# A nanobody against the helical face of EspC

The nanobody covered a largely helical surface of the excreted virulence factor EspC from Streptosporangiales, where a methionine and several small nonpolar side chains lay among charged residues. All structures and binding outcomes described here were computed, and none was measured in an experiment.

Target sequence: MAVEPVRVSMLAQNTRADARRMTEQALRLRDAAVKLRGNPMMPAWFEATVREQISRCMAAAAELEVAAQRMEEHAGDLLGRRRPR

Starting nanobody: QVQLVESGGGSVQAGGSLRLSCAASGNTDSIFLLGWFRQAPGKEREGVAALFPYYGLTFYADSVKGRFTVSLDNAKNTVYLQMNSLKPEDTALYYCAAGRGVVAYPFSSTSDYDYWGQGTQVTVSA

Folding the sequences together gives this model.
Amino acid sequence: MAVEPVRVSMLAQNTRADARRMTEQALRLRDAAVKLRGNPMMPAWFEATVREQISRCMAAAAELEVAAQRMEEHAGDLLGRRRPR
Amino acid sequence: QVQLVESGGGSVQAGGSLRLSCAASGNTDSIFLLGWFRQAPGKEREGVAALFPYYGLTFYADSVKGRFTVSLDNAKNTVYLQMNSLKPEDTALYYCAAGRGVVAYPFSSTSDYDYWGQGTQVTVSA
């Protein structure tokens, strides 16, 4: 047995937490960007660039959460729901 | 506080199209996530489409990809769900939902959505 099911579950839970932390930063960046709208010291392209890049990060975070959910289901099966091995 | 009111439901033959609308009012600036869910009789409520308004990122359930499109009209605070190539399996009560909180995957849990409309019925006949 290469990997303990408990360790798989812990990795999955940590991955979900990280995905949510990524989205927390997206929320904070949105609030900051909105607050800076119209500020003449800010280049006009900056908000659009940040929004595009953070959107890609949010898409990745969603993929990580789905993968982590599947790993939780797998770990649950391995934790002796009814099967050795 | 946000209020959501759906409209546009109805009966249509298989292969037809409908467009659902969801008018949002109240403190809509707090909304981070918008979603469409549906519930057929005897089944659990399931995610259909979702949108992160600021980031323009959209998600779709596999069963509706390529047939349904979610969009937002910011000027009207209205979310749309364009439903094409409708199938009898799409028959359900459709709900609009909005969330203020942090969400990575928009279909993980209905508890991620703070506000819900009353639903609009879509019936697709063979």
């Amino acid at each position: 047995m290469a990997v303990e099911p408990v360790r798989v579950s812990m990795l999955a839970q940590n991955t979900r937490a990280d995905a949510r932390r990524m989205t927390e930063q997206a929320l904070r960046l949105r609030d900051a960007a909105v607050k800076l709208r119209g500020n003449p010291m800010m280049p006009a392209w900056f908000e659009a660039t940040v929004r595009e890049q953070i959107s890609r990060c949010m898409a990745a975070a969603a993929e990580l959460e789905v993968a982590a959910q599947r790993m939780e289901e797998h770990a649950g099966d391995l934790l002796g729901r009814r099967r050795p091995r | 506080q946000v209020q959501l009111v759906e409209s546009g439901g109805g009966s249509v033959q298989a292969g037809g199209s409908l467009r659902l609308s969801c008018a949002a009012s109240g403190n809509t600036d707090s909304i981070f996530l918008l979603g469409w869910f549906r519930q057929a009789p005897g089944k659990e409520r399931e995610g259909v489409a979702a949108l992160f308004p600021y980031y323009g990122l959209t998600f779709y359930a596999d069963s509706v990809k390529g047939r349904f499109t979610v969009s937002l009209d910011n000027a009207k605070n209205t979310v749309y769900l364009q439903m094409n190539s409708l199938k009898p399996e799409d028959t359900a009560l459709y709900y609009c939902a909005a969330g203020r909180g942090v969400v990575a995957y928009p279909f993980s849990s209905t508890s991620d959505y703070d506000y819900w409309g009353q639903g609009t019925q879509v019936t697709v006949s063979a």

Residues were numbered sequentially along each chain, without an antibody numbering scheme, and all substitutions were in the binder. At the start, binder CDR2 residues Phe52, Tyr55 and Leu57 gathered around target Met58, joined by Phe32 of CDR1. In CDR3, Val102 lay against target Arg20, Thr23 and Glu24, while binder Ala104, Tyr105 and Ser108 met target Glu65.

## The CDR3 loop beside target Thr23

The first candidate, p.Val102Ile + p.Val103Asn, was predicted to improve binding and became the working design. Ile102 only grazed target Thr23 and Leu27, giving up valine's closer packing, while polar Asn103 extended a light contact with target Thr23 to Arg20, Met58 and Glu65. Binder Phe32 moved from target Leu27 and Met58 to Arg30 and Val34, and binder Tyr54 also reached Val34. This new packing may have outweighed the losses, which included the backbone hydrogen bond from binder Ile31 to target Arg30.

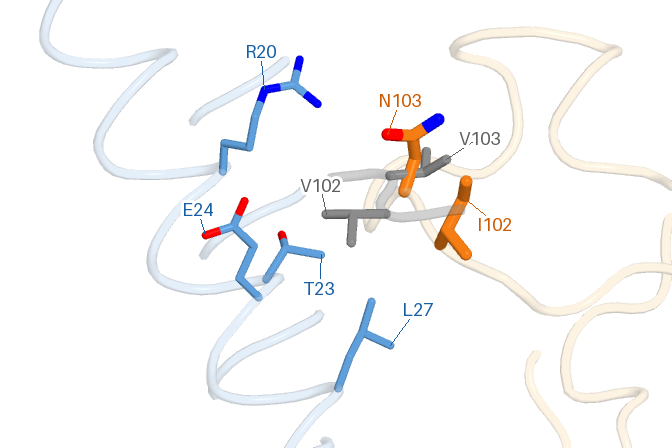
The p.Val102Ile + p.Val103Asn substitutions, with old side chains in gray, new ones in orange and target Arg20, Thr23, Glu24 and Leu27 in blue. Dashes in these pictures mark polar contacts in a single prediction; some don't hold up in repeat predictions, and the text doesn't count them.

## The loops around target Arg30 and Met58

Predicted binding was much weaker with p.Tyr55Trp + p.Ser108Lys. Tyr55 had hydrogen-bonded to target Arg30 while resting on Ile54, Ser55 and Met58, and binder Ser108 had hydrogen-bonded to target Glu65. Both hydroxyls gave way to larger groups, but the complex could not be modelled reliably, leaving crowding as a conjecture.

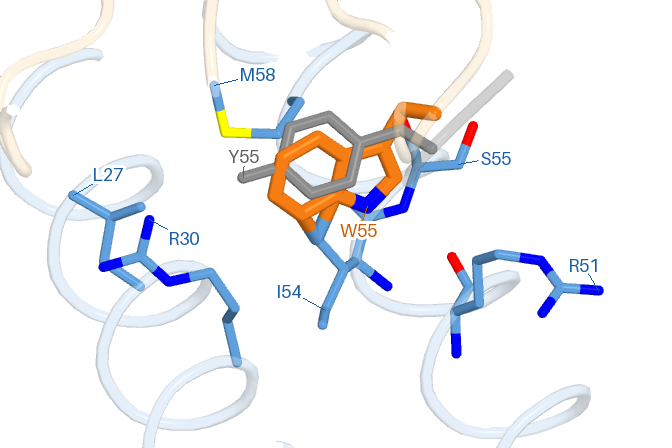
The p.Tyr55Trp site near target Arg30, Ile54, Ser55 and Met58.

The candidate p.Phe32Leu + p.Ala104Val was expected to be a far weaker binder. Phe32 had covered target Arg30 and Val34, and the methyl of binder Ala104 had fitted against target Met58, Ala61 and Ala62. No dependable placement emerged; either the lost ring or the added branching could have been responsible.

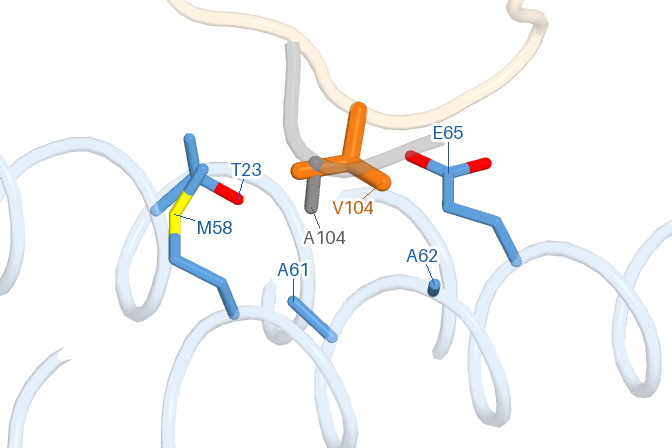
The p.Ala104Val substitution beside target Met58, Ala61 and Ala62.

Combining p.Asn103Arg + p.Ala104Leu was predicted to impair binding severely. Asn103 had brushed target Arg20, which might repel another arginine, and leucine may have overfilled alanine's space beside target Ala61. The binder's position was too uncertain to confirm either idea.

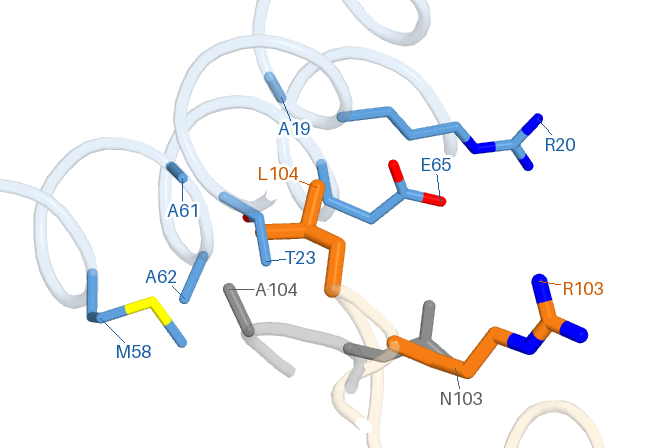
The p.Asn103Arg + p.Ala104Leu pair with target Arg20, Thr23, Met58, Ala61 and Glu65.

With p.Tyr55Lys + p.Phe59Ile, predicted binding fell sharply. Lysine brought a positive charge to where tyrosine had bonded to target Arg30, and isoleucine replaced a flat ring lying on target Ala62. Repulsion or poorer packing was plausible, although the new contacts could not be established.

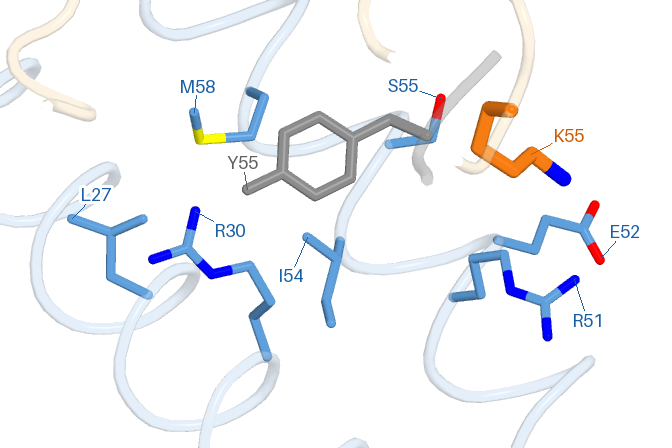
The p.Tyr55Lys variant laid onto the earlier pose, near target Arg30, Arg51 and Met58.

A much weaker binder was expected from p.Leu57Ile + p.Asn103Ala. Leu57 had rested on target Met58 and Ala59, whereas binder Asn103 had made only glancing contacts. Isoleucine branches closer to the backbone and may have fitted less well, but without a trustworthy structure the size of the loss remained unexplained.

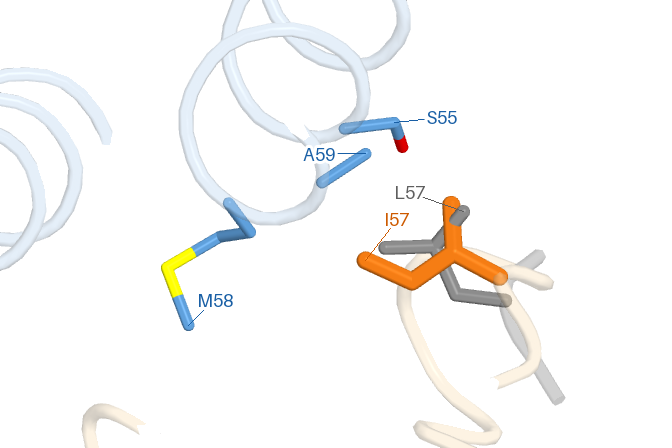
The p.Leu57Ile substitution against target Ser55, Met58 and Ala59.

The pair p.Phe52Ile + p.Gly101His was predicted to impair binding greatly. Both original residues had skimmed target Met58, with the glycine also near target Leu27 and Arg30. The candidate found no clear binding position, perhaps because the loop needed glycine's small size or backbone freedom.

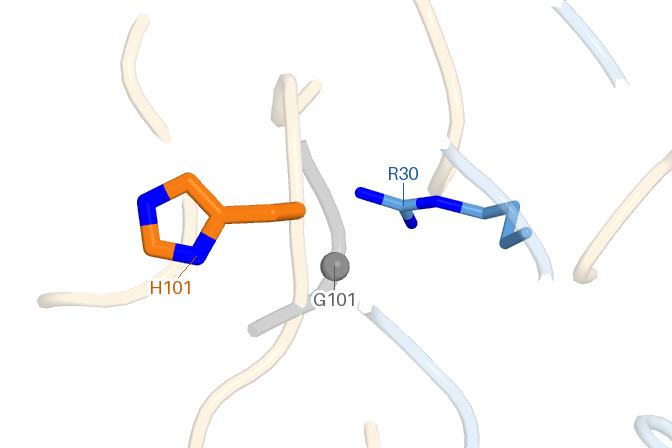
The p.Gly101His variant superimposed on the earlier pose, with target Arg30.

For p.Gly101Asp + p.Ser108Arg, predicted binding was far weaker. The charges looked complementary, since Gly101 had been near target Arg30 and binder Ser108 had bonded to target Glu65. Yet no credible complex resulted, suggesting that nearby opposite charges could not make up for a poor fit.

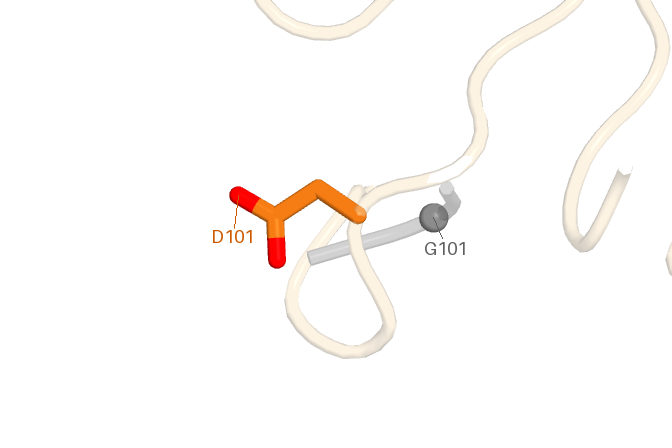
The p.Gly101Asp variant laid onto the earlier pose, with no target residue close enough to draw.

The candidate p.Tyr55Phe + p.Arg100Met was expected to bind much more weakly. Hydrogen bonds to target Arg30 from the tyrosine side chain and the arginine backbone both disappeared. In a shifted pose, Phe55 still lay on target Ile54 and Met58, but binder Met100 made no lasting contact, and binder Phe32 and Tyr54 left target Val34.

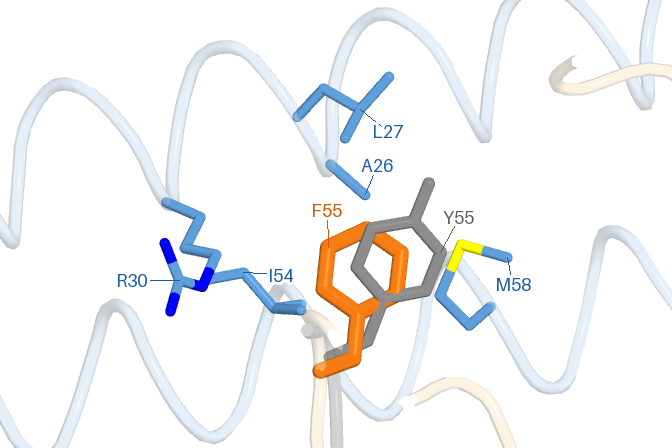
The p.Tyr55Phe site with target Arg30, Ile54 and Met58, the old binder laid onto the new pose.

Predicted binding dropped steeply with p.Tyr54Leu + p.Ala104Gly. Tyr54 had spanned target Arg30, Val34 and Arg51 and hydrogen-bonded to Glu47, a bond that leucine's side chain cannot make. Glycine removed the methyl facing target Ala61. Either loss could have mattered, as the new interface remained unresolved.

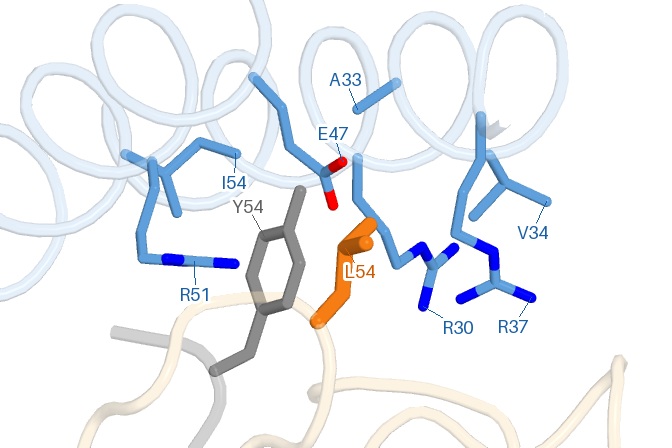
The p.Tyr54Leu substitution among target Arg30, Val34, Glu47 and Arg51.

The candidate p.Tyr55Val + p.Ile102Arg was expected to be a stronger binder, and both substitutions were carried forward. Val55 gave up tyrosine's contacts with target Arg30 but kept the packing against Ile54, Ser55 and Met58 and the backbone hydrogen bond to Ser55. Binder Arg102, like isoleucine, only brushed target Thr23 and Leu27. Elsewhere, binder Phe52 settled onto target Met58, binder Tyr54 reached target Arg37, and binder Arg100 formed a salt bridge with target Asp31. A compact nonpolar residue may have let its neighbours seat better, although neither substitution was tested alone.

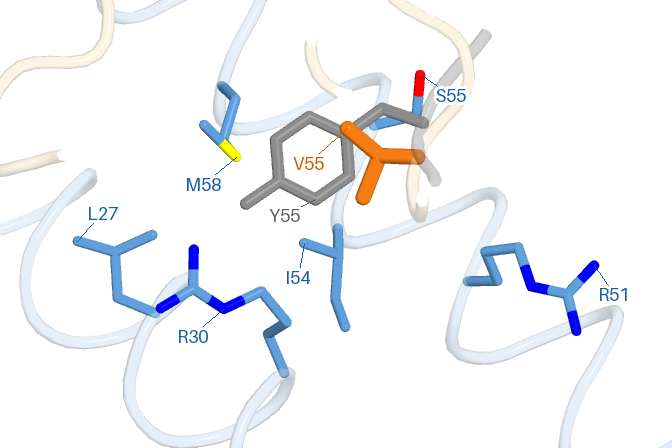
The p.Tyr55Val site with target Arg30, Ile54, Ser55 and Met58.

Against this new working design, p.Phe52Trp + p.Ala104Tyr was predicted to impair binding heavily. Both original residues had pressed against target Met58, and the alanine backbone had bonded to target Glu65. The larger rings may not have fitted, though the binder could not be placed with confidence.

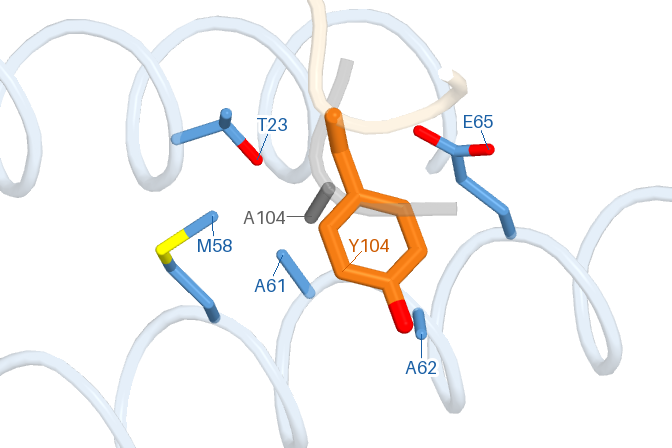
The p.Ala104Tyr substitution near target Met58, Ala61, Ala62 and Glu65.

## The patch around target Ala59

Much weaker binding was predicted for p.Leu57Asp + p.Asn103Ala. Leucine had covered target Ser55, Met58 and Ala59, but aspartate retained only Ala59, consistent with a charge being ill suited to this mostly nonpolar patch. Binder position 103 lost its faint contact with target Glu65. The pose shifted, and a new salt bridge between binder Asp29 and target Arg37 apparently did not compensate.

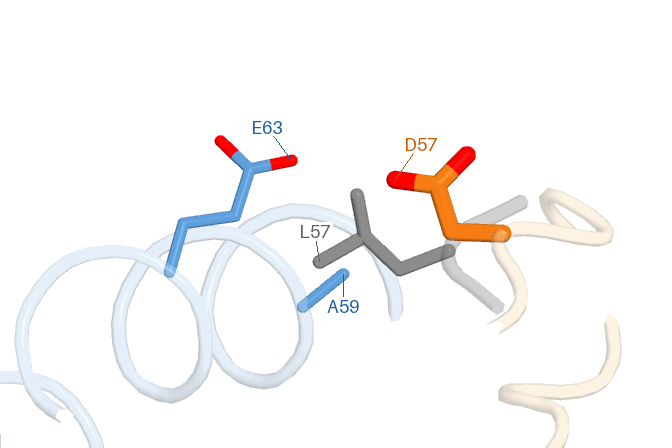
The p.Leu57Asp site with target Ala59 and Glu63, the old binder laid onto the new pose.

The combination p.Leu57Phe + p.Ser108Arg was expected to give a far weaker binder. Phe57 traded target Ser55 for Ala62. Binder Arg108 lost serine's bond to target Glu65 and lay beside Arg20, where repulsion was likely. Although binder Asp62 gained a salt bridge with target Arg70, binder Ala104 lost its packing against target Ala61 and Ala62 and its bond to Glu65.

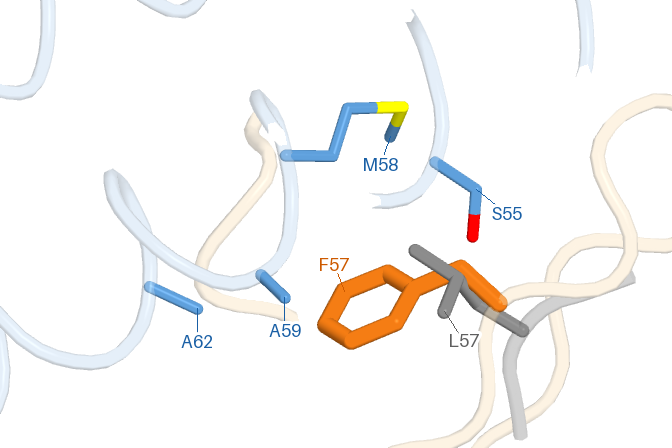
The p.Leu57Phe substitution over target Ser55, Met58, Ala59 and Ala62.

## The charged edge at target Arg30 and Asp31

Predicted binding was weaker with p.Phe32Asn + p.Arg100Ile. Asn32 stayed against target Arg30 and hydrogen-bonded to it, but lacked the ring's contact with Val34. Binder Ile100 made no steady contact, removing both a like-charge approach to target Arg30 and the salt bridge with Asp31. The lost interactions probably outweighed the relief from repulsion.

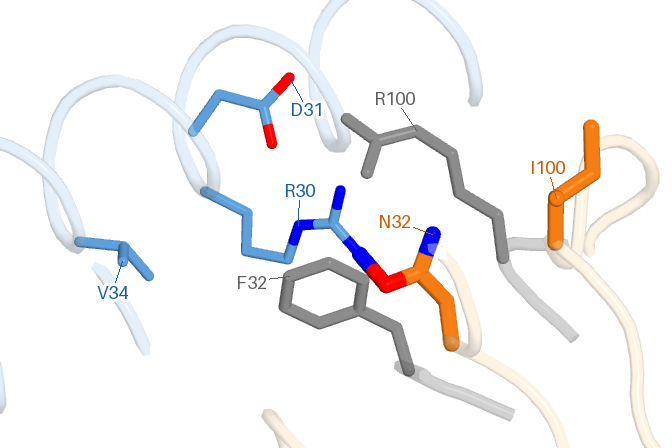
The p.Phe32Asn + p.Arg100Ile pair with target Arg30, Asp31 and Val34.

## The target helix from Ile54 to Val66

The candidate p.Val55Ser + p.Ser108Tyr was predicted to impair binding substantially. The new serine touched target Ser55 but lost valine's contacts with Ile54 and Met58, suggesting a need for nonpolar surface there. Binder Tyr108 hydrogen-bonded to target Arg16 in place of Glu65.

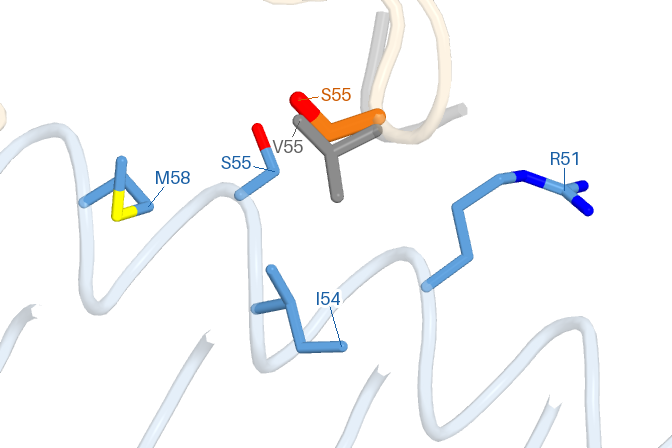
The p.Val55Ser site beside target Arg51, Ile54, Ser55 and Met58.

With p.Gly101Ala + p.Ser108Lys, the nanobody was expected to be a much weaker binder. The pose moved, and position 101 grazed target Ala62 instead of Leu27. Despite its complementary charge, binder Lys108 did not preserve serine's bond to target Glu65, and the backbone of binder Ala104 lost its bond to that glutamate too.

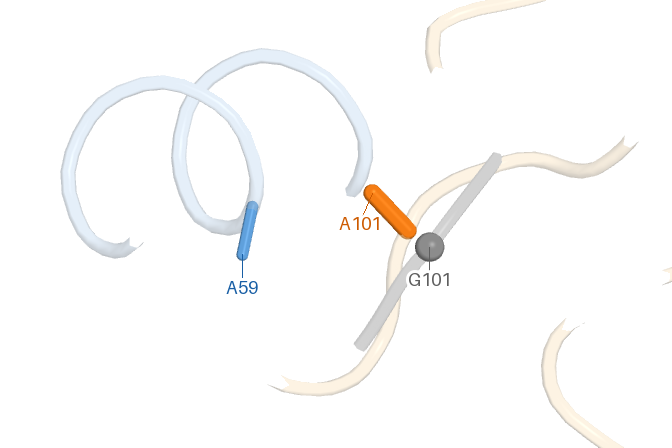
The p.Gly101Ala site with target Ala59, the old binder laid onto the new pose.

Predicted binding was far weaker for p.Leu57Val + p.Tyr105His. The shorter Val57 scarcely reached target Ser55 and lost Met58 and Ala59. Binder His105 kept the backbone hydrogen bond to target Glu65 but none of tyrosine's packing against Ala62, Glu65 and Val66. Reduced coverage of the helix was the likely cause.

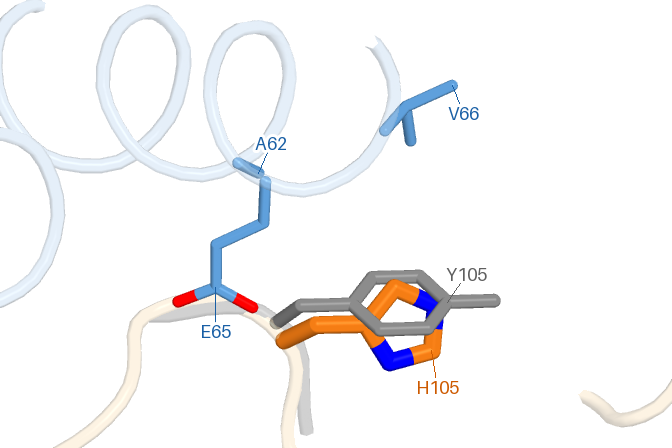
The p.Tyr105His substitution near target Ala62, Glu65 and Val66.

## The interface as a whole

The best design carried p.Tyr55Val + p.Val102Arg + p.Val103Asn relative to the start. It was predicted to bind more strongly than the starting nanobody, with moderate confidence in the modelled interface.

Final nanobody: QVQLVESGGGSVQAGGSLRLSCAASGNTDSIFLLGWFRQAPGKEREGVAALFPYVGLTFYADSVKGRFTVSLDNAKNTVYLQMNSLKPEDTALYYCAAGRGRNAYPFSSTSDYDYWGQGTQVTVSA

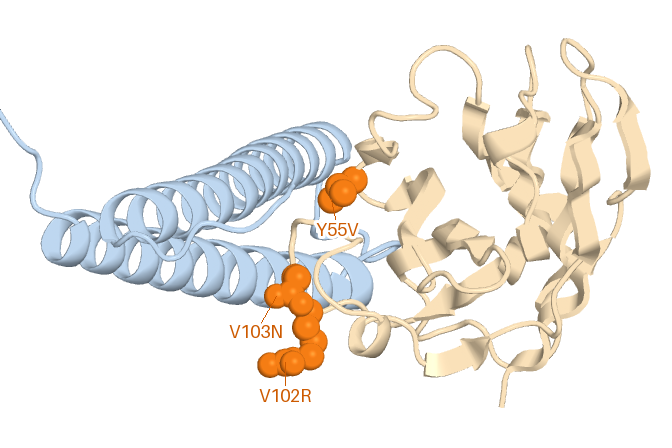
The final complex, with the target in pale blue, the binder in pale orange and side chains that differ from the start as orange spheres.

The predictions favored close nonpolar coverage of the target helix around Met58 and Ala62. On the binder, this meant compact valine at 55, leucine at 57, alanine at 104 and aromatic rings at 52, 59 and 105. Binder Phe32 and Tyr54 covered target Arg30 and Val34. Polar links bordered this packing, from binder Tyr54, Arg100 and Ser108 to target Glu47, Asp31 and Glu65, respectively. Binder positions 102 and 103 accepted polar side chains and ended with only light contacts.

The predictions disfavored candidates that gave binder Gly101 a side chain, resized Ala104, replaced Leu57, put a long or bulky residue at 108, or removed the Arg100 salt bridge. Because substitutions always came in pairs, these preferences were inferred rather than isolated. Overall, the models favored a snug fit that preserved the bordering polar links over added bulk or charge in the closely packed positions.